# Reading a minibinder interface through its side chains

The starting design is a 72-residue minibinder modelled against a DUF2922 family protein from Tissierellia; the target chain may be one domain of that protein. All structures and binding effects here are computed rather than measured, and they may be mistaken.

Target sequence: MKRLQMTFKNADSDRKSVSIANMKEDISAENVKEASKEIIETGVFTVKDKPFTKLSKAEVIETTKTILVEEQN

Starting design: SEEDTIIEVEIINDSGDEENGKPKINKYKFTLREVREIMASGADPKAIKDPQEAEYVMAAKIIYIIMMKNNQ

Here is the predicted structure of the unmutated complex.
Amino acid sequence: MKRLQMTFKNADSDRKSVSIANMKEDISAENVKEASKEIIETGVFTVKDKPFTKLSKAEVIETTKTILVEEQN
Amino acid sequence: SEEDTIIEVEIINDSGDEENGKPKINKYKFTLREVREIMASGADPKAIKDPQEAEYVMAAKIIYIIMMKNNQ
Repeated sequence: MKRLQMTFKNADSDRKSVSIANMKEDISAENVKEASKEIIETGVFTVKDKPFTKLSKAEVIETTKTILVEEQN
Repeated sequence: SEEDTIIEVEIINDSGDEENGKPKINKYKFTLREVREIMASGADPKAIKDPQEAEYVMAAKIIYIIMMKNNQ
């Protein structure tokens, strides 16, 4: 399972994150940059009433599970 | 199949400037079918006056750009 977390700043360096959960696919850095540009240009998201001006970072968080012991029937 | 998969977008305040000591989290859930319908409708988040509705439409657009653009 993968989660993409994009952290943005407004002009005052206040931060807000936008994340997408429950992904199984590989995530393209090109598409992340495109989405971040759209987010900034659209101006829909604000923090403390100021729009995002910059993508601070984008991270992929991947969780894998390895079963070491499991009950058998 | 994949059209019924639920994707969640979370908008999380990282600044820690909370009067009530708790960050605000807005969550939006979509199927990929719903995302495709919203994109086909031509809805423009910049033209929407209600901030939560604008966020909802923008969240769908984010899913499209990240997940669906390269699969079609």

The binder's first strand lies alongside a target strand, with backbone hydrogen bonds from binder Glu8, Glu10, Ile12 and Asp14 to target Ala21, Ser19, Ser17 and Arg15. Its second helix lays Met58, Ile62, Ile65 and Ile66 across a largely nonpolar target surface that includes Ile20, Ala35, Ile39 and Phe45. Nearby, binder Lys61 and Lys69 form salt bridges with target Glu38 and Glu34.

Each mutant is compared with the reference, the best design up to that point. Swaps are always in the binder.

## 1. D17I+P45Y+K69H

Built from the starting design, this mutant is predicted to be the weaker binder. In the binder's loops, Tyr45 adds a hydrogen bond to target Glu38, but His69 trades a salt bridge with target Glu34 for a hydrogen bond. Position 17 has no lasting contact before or after. Histidine is mostly uncharged at neutral pH, so the lost charge pair is one possible cost. The reference stays.

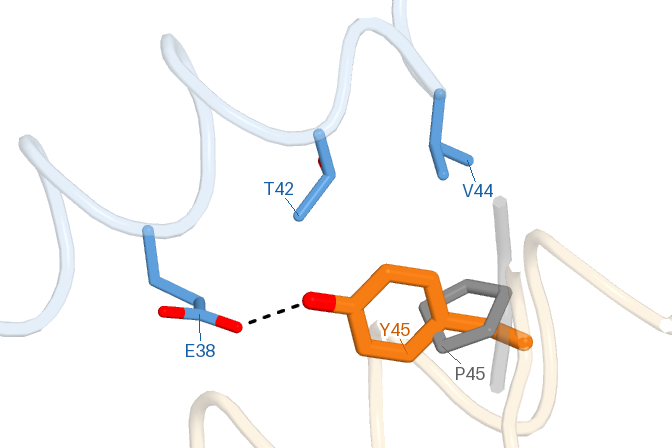
P45Y beside target Glu38, Thr42 and Val44, with the old side chain gray, the new one orange and target residues blue. The close-ups each come from a single predicted structure, whose polar contacts are dashed; the description keeps to bonds found in a majority of the models.

## 2. I11M+M58F

The prediction for this mutant is looser binding, and it is dropped. Met11, on the binder's first strand, exchanges target Lys16 for Val18, while Phe58 on the second helix loses target Val44. Binder Asp14 also loses its hydrogen bonds to the target strand. A rigid ring may fit this surface less well than flexible methionine, although either swap could be responsible.

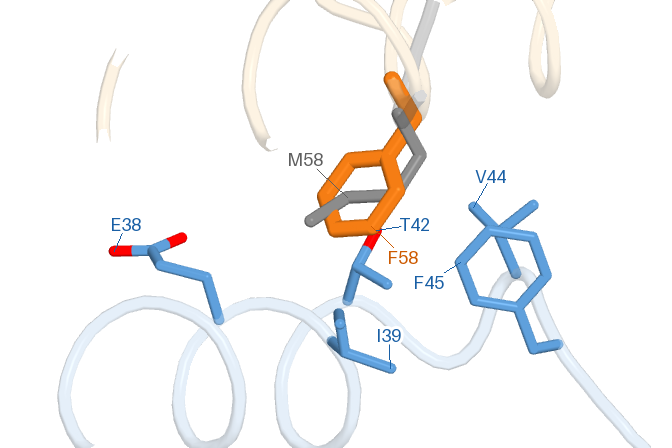
M58F among target Glu38, Ile39, Thr42, Val44 and Phe45.

## 3. D17K+A54V

This mutant's engagement with the target is predicted to remain steady. Binder Val54, on the second helix, meets target Val44 just as alanine does, so the extra bulk finds no new partner. Reversing the charge at binder position 17 creates no lasting contact. Neither swap is kept.

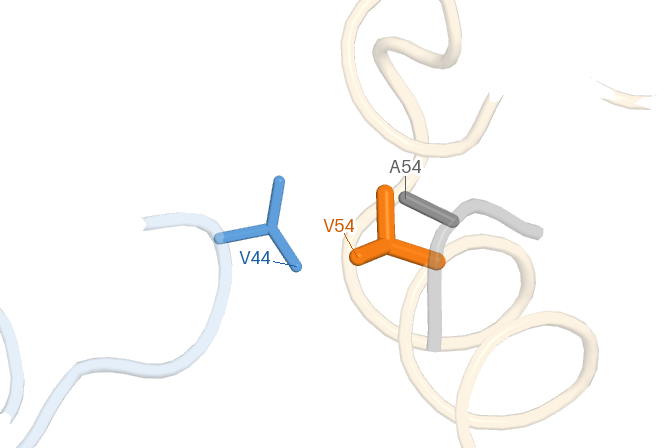
A54V next to target Val44.

## 4. E55N+M58L

Given these swaps, the binder is expected to bind no differently, so the reference stands. On its second helix, Asn55 still rests against target Phe45. The shorter Leu58 holds target Val44 and Phe45 but gives up Glu38, Ile39 and Thr42. Methionine's wider reach therefore appears dispensable in this combination.

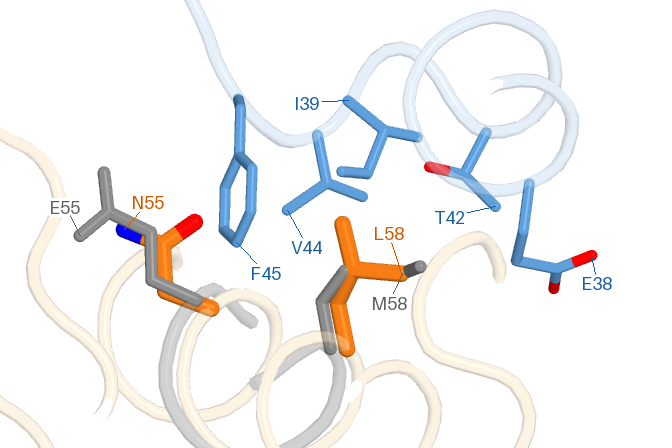
M58L and E55N with target Glu38, Ile39, Thr42, Val44 and Phe45.

## 5. E8R+E10D

This mutant is expected to keep the affinity of the reference and is not adopted. Both positions on the binder's first strand retain their backbone hydrogen bonds, to target Ala21 and Ser19, although the shorter Asp10 loses the salt bridge to target Arg3. Strand pairing uses main-chain atoms, which probably explains the tolerance.

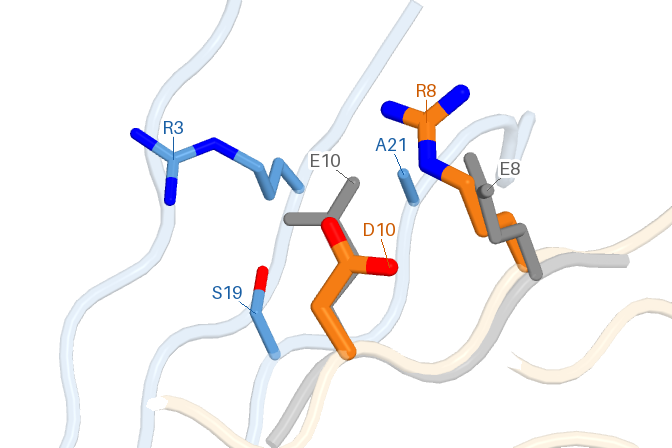
E10D and E8R with target Arg3, Ser19 and Ala21.

## 6. E10M+P45V+I66N

In the model, this mutant is neither stronger nor weaker than the reference, which remains. Binder Met10 preserves strand pairing without the salt bridge. On the second helix, polar Asn66 keeps target Ile20 but loses Leu4, Val32 and Ala35. Binder Val45 sits more firmly against target Thr42 and Val44 than proline does, so gains and losses may cancel.

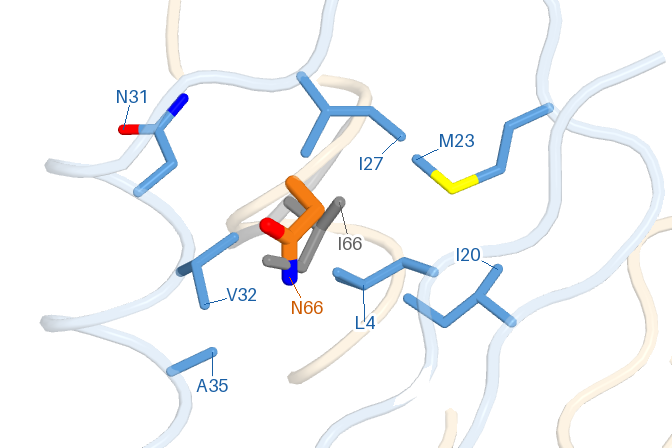
I66N among target Leu4, Ile20, Val32, Ala35 and neighboring residues.

## 7. D14L+I62T

The prediction here is tighter binding, and this mutant becomes the reference. In the loop after the binder's first strand, Leu14 loses aspartate's hydrogen bond to target Ser17, keeps the backbone bond to Arg15 and lies against both Arg15 and Lys16. These charged residues have long hydrocarbon stems that can suit a leucine.

On the binder's second helix, Thr62 only grazes the target, where isoleucine presses against target Ile20, Ile39 and Phe45. Those contacts suggest no obvious benefit, but the two swaps cannot be judged separately.

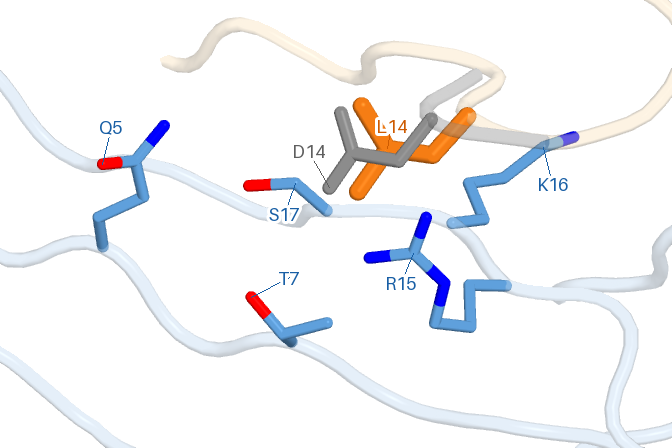
D14L beside target Arg15, Lys16 and Ser17.

## 8. S15A+E55A+I66F

This mutant's engagement with the target is predicted to fade, and it is discarded. Binder Ala15 lacks serine's hydroxyl and loses both the hydrogen bond to the backbone of target Arg15 and the contact with target Asp14. Binder Ala55 still meets target Phe45, while Phe66 spreads further, adding target Met6, Met23, Ile27 and Asn31. The broader contact may reflect crowding, or may be outweighed by the lost hydrogen bond.

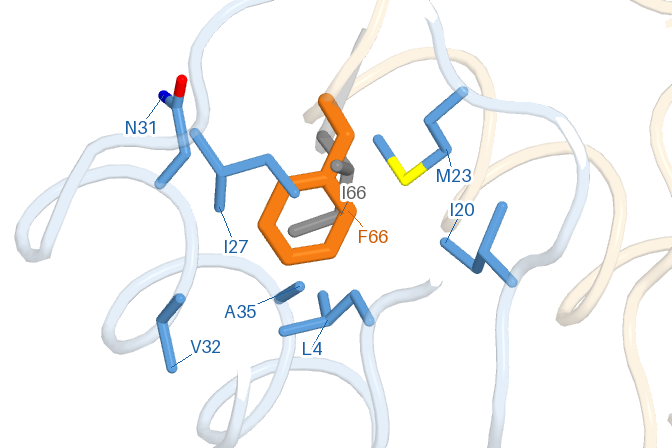
I66F among target Leu4, Ile20, Met23, Ile27, Asn31, Val32 and Ala35.

## 9. N13Y+E55V+N70M

With these swaps, the binder is predicted to bind worse, so the reference is unchanged. Tyr13, on the binder's first strand, adds a hydrogen bond to target Lys16, and Val55 adds contact with target Val44. Beyond the second helix, however, Met70 loses asparagine's hydrogen bond to target Asn31. That polar contact may matter more than the additions.

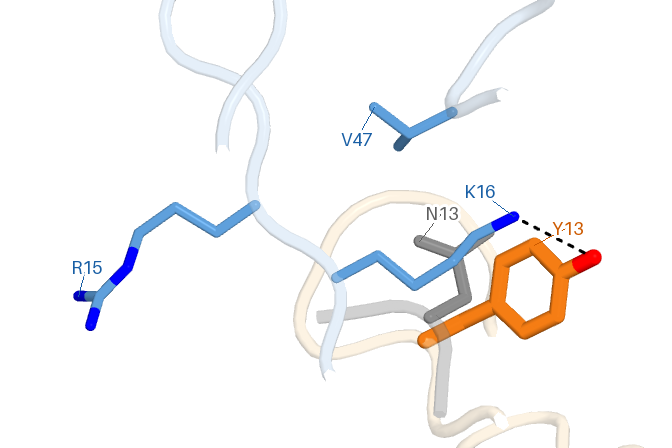
N13Y near target Arg15, Lys16 and Val47.

## 10. L14E+S15H+E55N

This mutant is predicted to lose affinity and is set aside. Binder Glu14 loses the backbone bond to target Arg15 and merely brushes Lys16, while His15 has no lasting contact. Binder Asn55 keeps target Phe45 and was tolerated in mutant 4, so the loop is the likelier cause. A negative charge near basic residues does not guarantee a salt bridge.

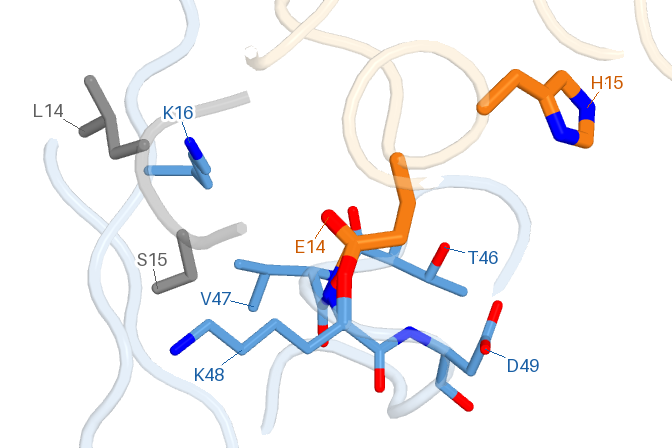
L14E and S15H near target Lys16, Thr46, Val47, Lys48 and Asp49, with the old binder laid onto the new pose.

## 11. E55M+T62V

This mutant is computed to be neither the stronger nor the weaker binder. On the binder's second helix, Met55 adds target Val44, and Val62, similar to threonine in shape but nonpolar, settles against target Ile20 and Ile39. The added nonpolar contact brings no clear predicted gain, and the reference stays.

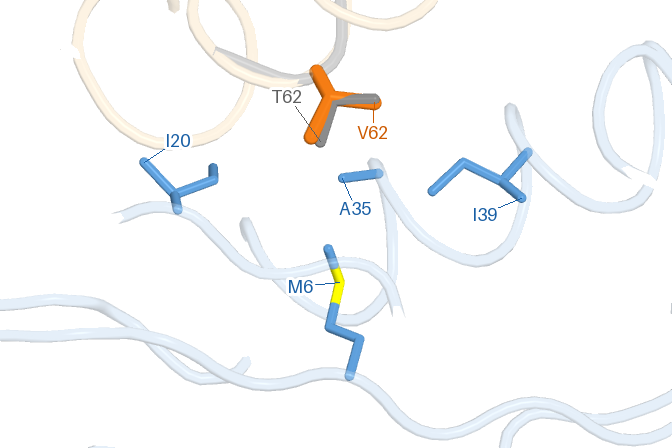
T62V facing target Met6, Ile20, Ala35 and Ile39.

## 12. I7P+I66R

The prediction is far looser binding, and the mutant is rejected. The model cannot place it reliably, so its contacts cannot be read. Proline removes a backbone NH and may distort the binder's first strand near target Ile20 to Asn22. Arginine brings a large charged group to where binder Ile66 meets target Leu4, Ile20, Val32 and Ala35. Either could be disruptive.

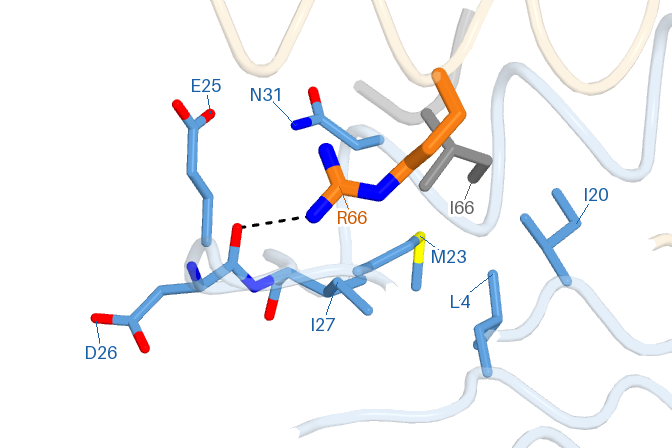
I66R with target Leu4, Ile20, Met23, Glu25, Asp26, Ile27 and Asn31.

## 13. D17E+N26D+A59T

This mutant's engagement with the target is predicted to intensify, making it the new reference. Binder Glu17, in a loop, and Asp26, on the second strand, make no lasting target contact, and Thr59 on the second helix only skims target Phe45. Elsewhere, binder Val9 and Ile12 gain contact with target Ile20 and Ser17, while binder Leu14 and Ile66 each lose some contact. The binder may sit slightly differently, but the swapped residues' contacts do not explain the result.

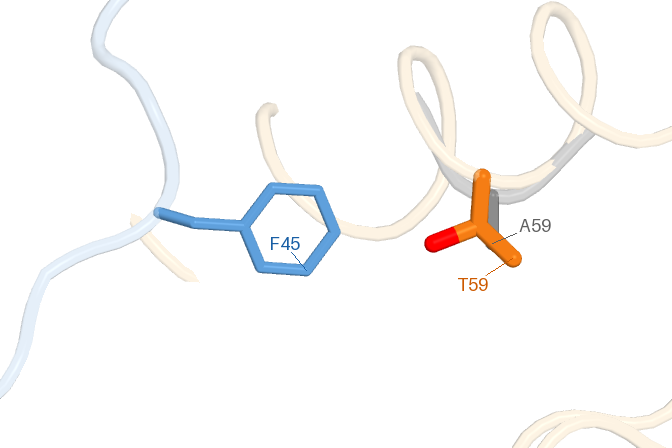
A59T near target Phe45.

## 14. L14V+E55K

If the binder takes these swaps, it is expected to bind worse. Binder Val14 keeps the backbone bond to target Arg15 and touches Lys16 too, and Lys55 still meets target Phe45. Binder Ile12 loses its close contact with target Ser17. These small shifts offer little explanation; valine's branching near the backbone or the charge reversal could contribute. The reference stays.

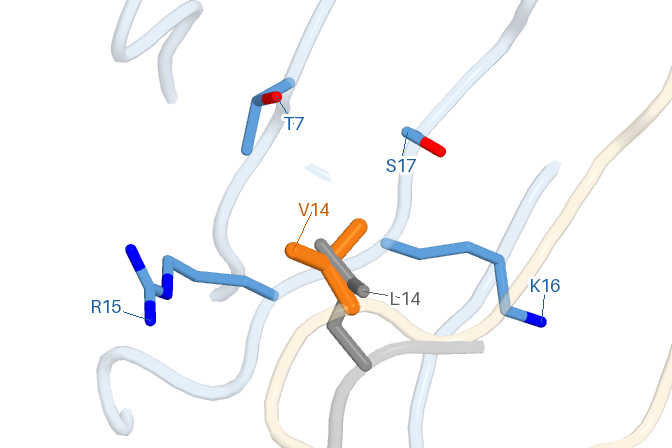
L14V beside target Thr7, Arg15, Lys16 and Ser17.

## 15. L32K+M67L

This mutant is predicted to gain affinity and replaces the reference. On the binder's first helix, Lys32 forms a salt bridge with target Glu25, where leucine has no lasting contact. On the second, Leu67 keeps target Met23 and adds Glu25. Together they plausibly secure this target loop, despite binder Glu2 now lying near the like-charged Glu25 and binder Ile6 losing its hydrogen bond to target Asn22.

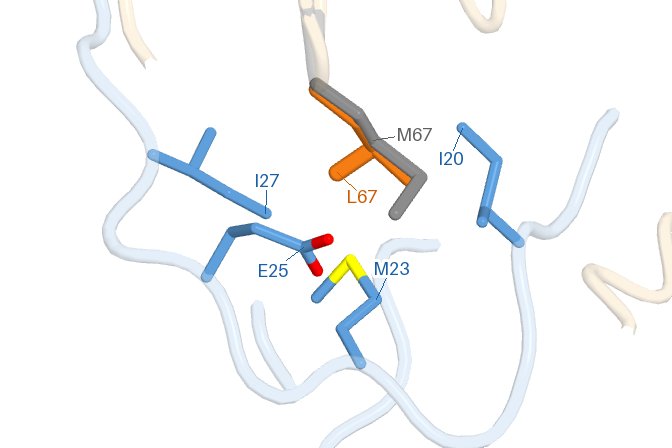
M67L with target Ile20, Met23, Glu25 and Ile27.

## 16. N13S+I48V

Built from the reference, this mutant is modelled as neither stronger nor weaker, and it is not kept. The smaller binder Ser13 has only glancing contact with target Arg15 and Lys16, and loop position 48 has no lasting contact. Binder Glu17 gains a salt bridge to target Lys16 and contacts with Val47 and Lys48, while binder Ser15 loses a backbone bond to target Arg15. These changes may offset each other.

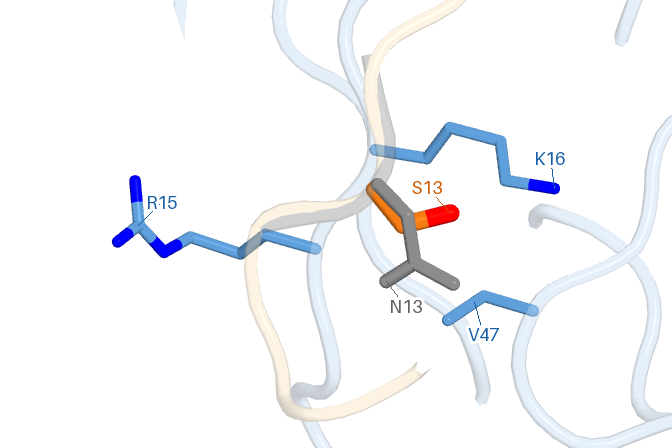
N13S near target Arg15, Lys16 and Val47.

## What the target wants from a binder

The best design is mutant 15, which carries D14L+D17E+N26D+L32K+A59T+I62T+M67L. It is predicted to bind far better than the starting design, and its interface is modelled with confidence.

Final design: SEEDTIIEVEIINLSGEEENGKPKIDKYKFTKREVREIMASGADPKAIKDPQEAEYVMTAKTIYIILMKNNQ

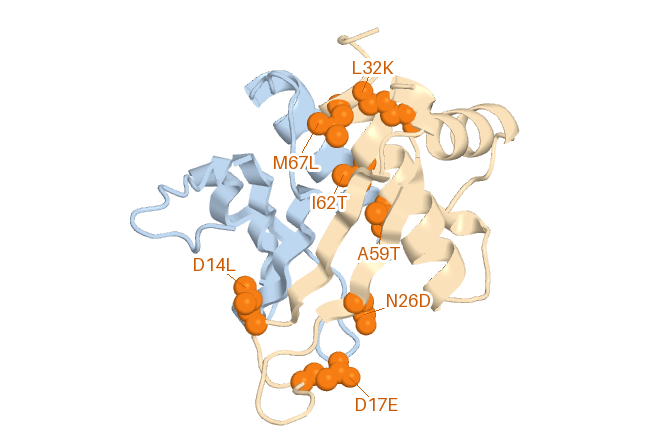
The final complex, with the target pale blue, the binder pale orange and the side chains that differ from the start as orange spheres.

Because the swaps came in groups, conclusions about single positions are inferences. The predictions favor a binder strand paired with target Arg15 to Ala21 through binder positions 8, 10, 12, 14 and 15. Side chains at 8 and 10 can vary, while the adjoining loop fares best with Leu14 and the small hydrogen-bonding Ser15.

On the binder's second helix, they favor nonpolar side chains of moderate size: methionine or leucine at 58 against target Val44 and Phe45, isoleucine at 65 and 66 near target Ala35, and leucine at 67 against target Met23. Threonine or valine serves at 62, and asparagine is tolerated at 66 in one combination. Around this core, they favor binder Lys32, Lys61 and Lys69 opposite target Glu25, Glu38 and Glu34, and binder Asn70 opposite target Asn31.

The predictions argue most strongly against combining proline at binder position 7 with arginine at 66. They also advise caution with aromatic rings at 58 and 66, and with losing the polar contacts of binder Ser15, Lys69 or Asn70. Extra contact alone does not reliably improve predicted binding.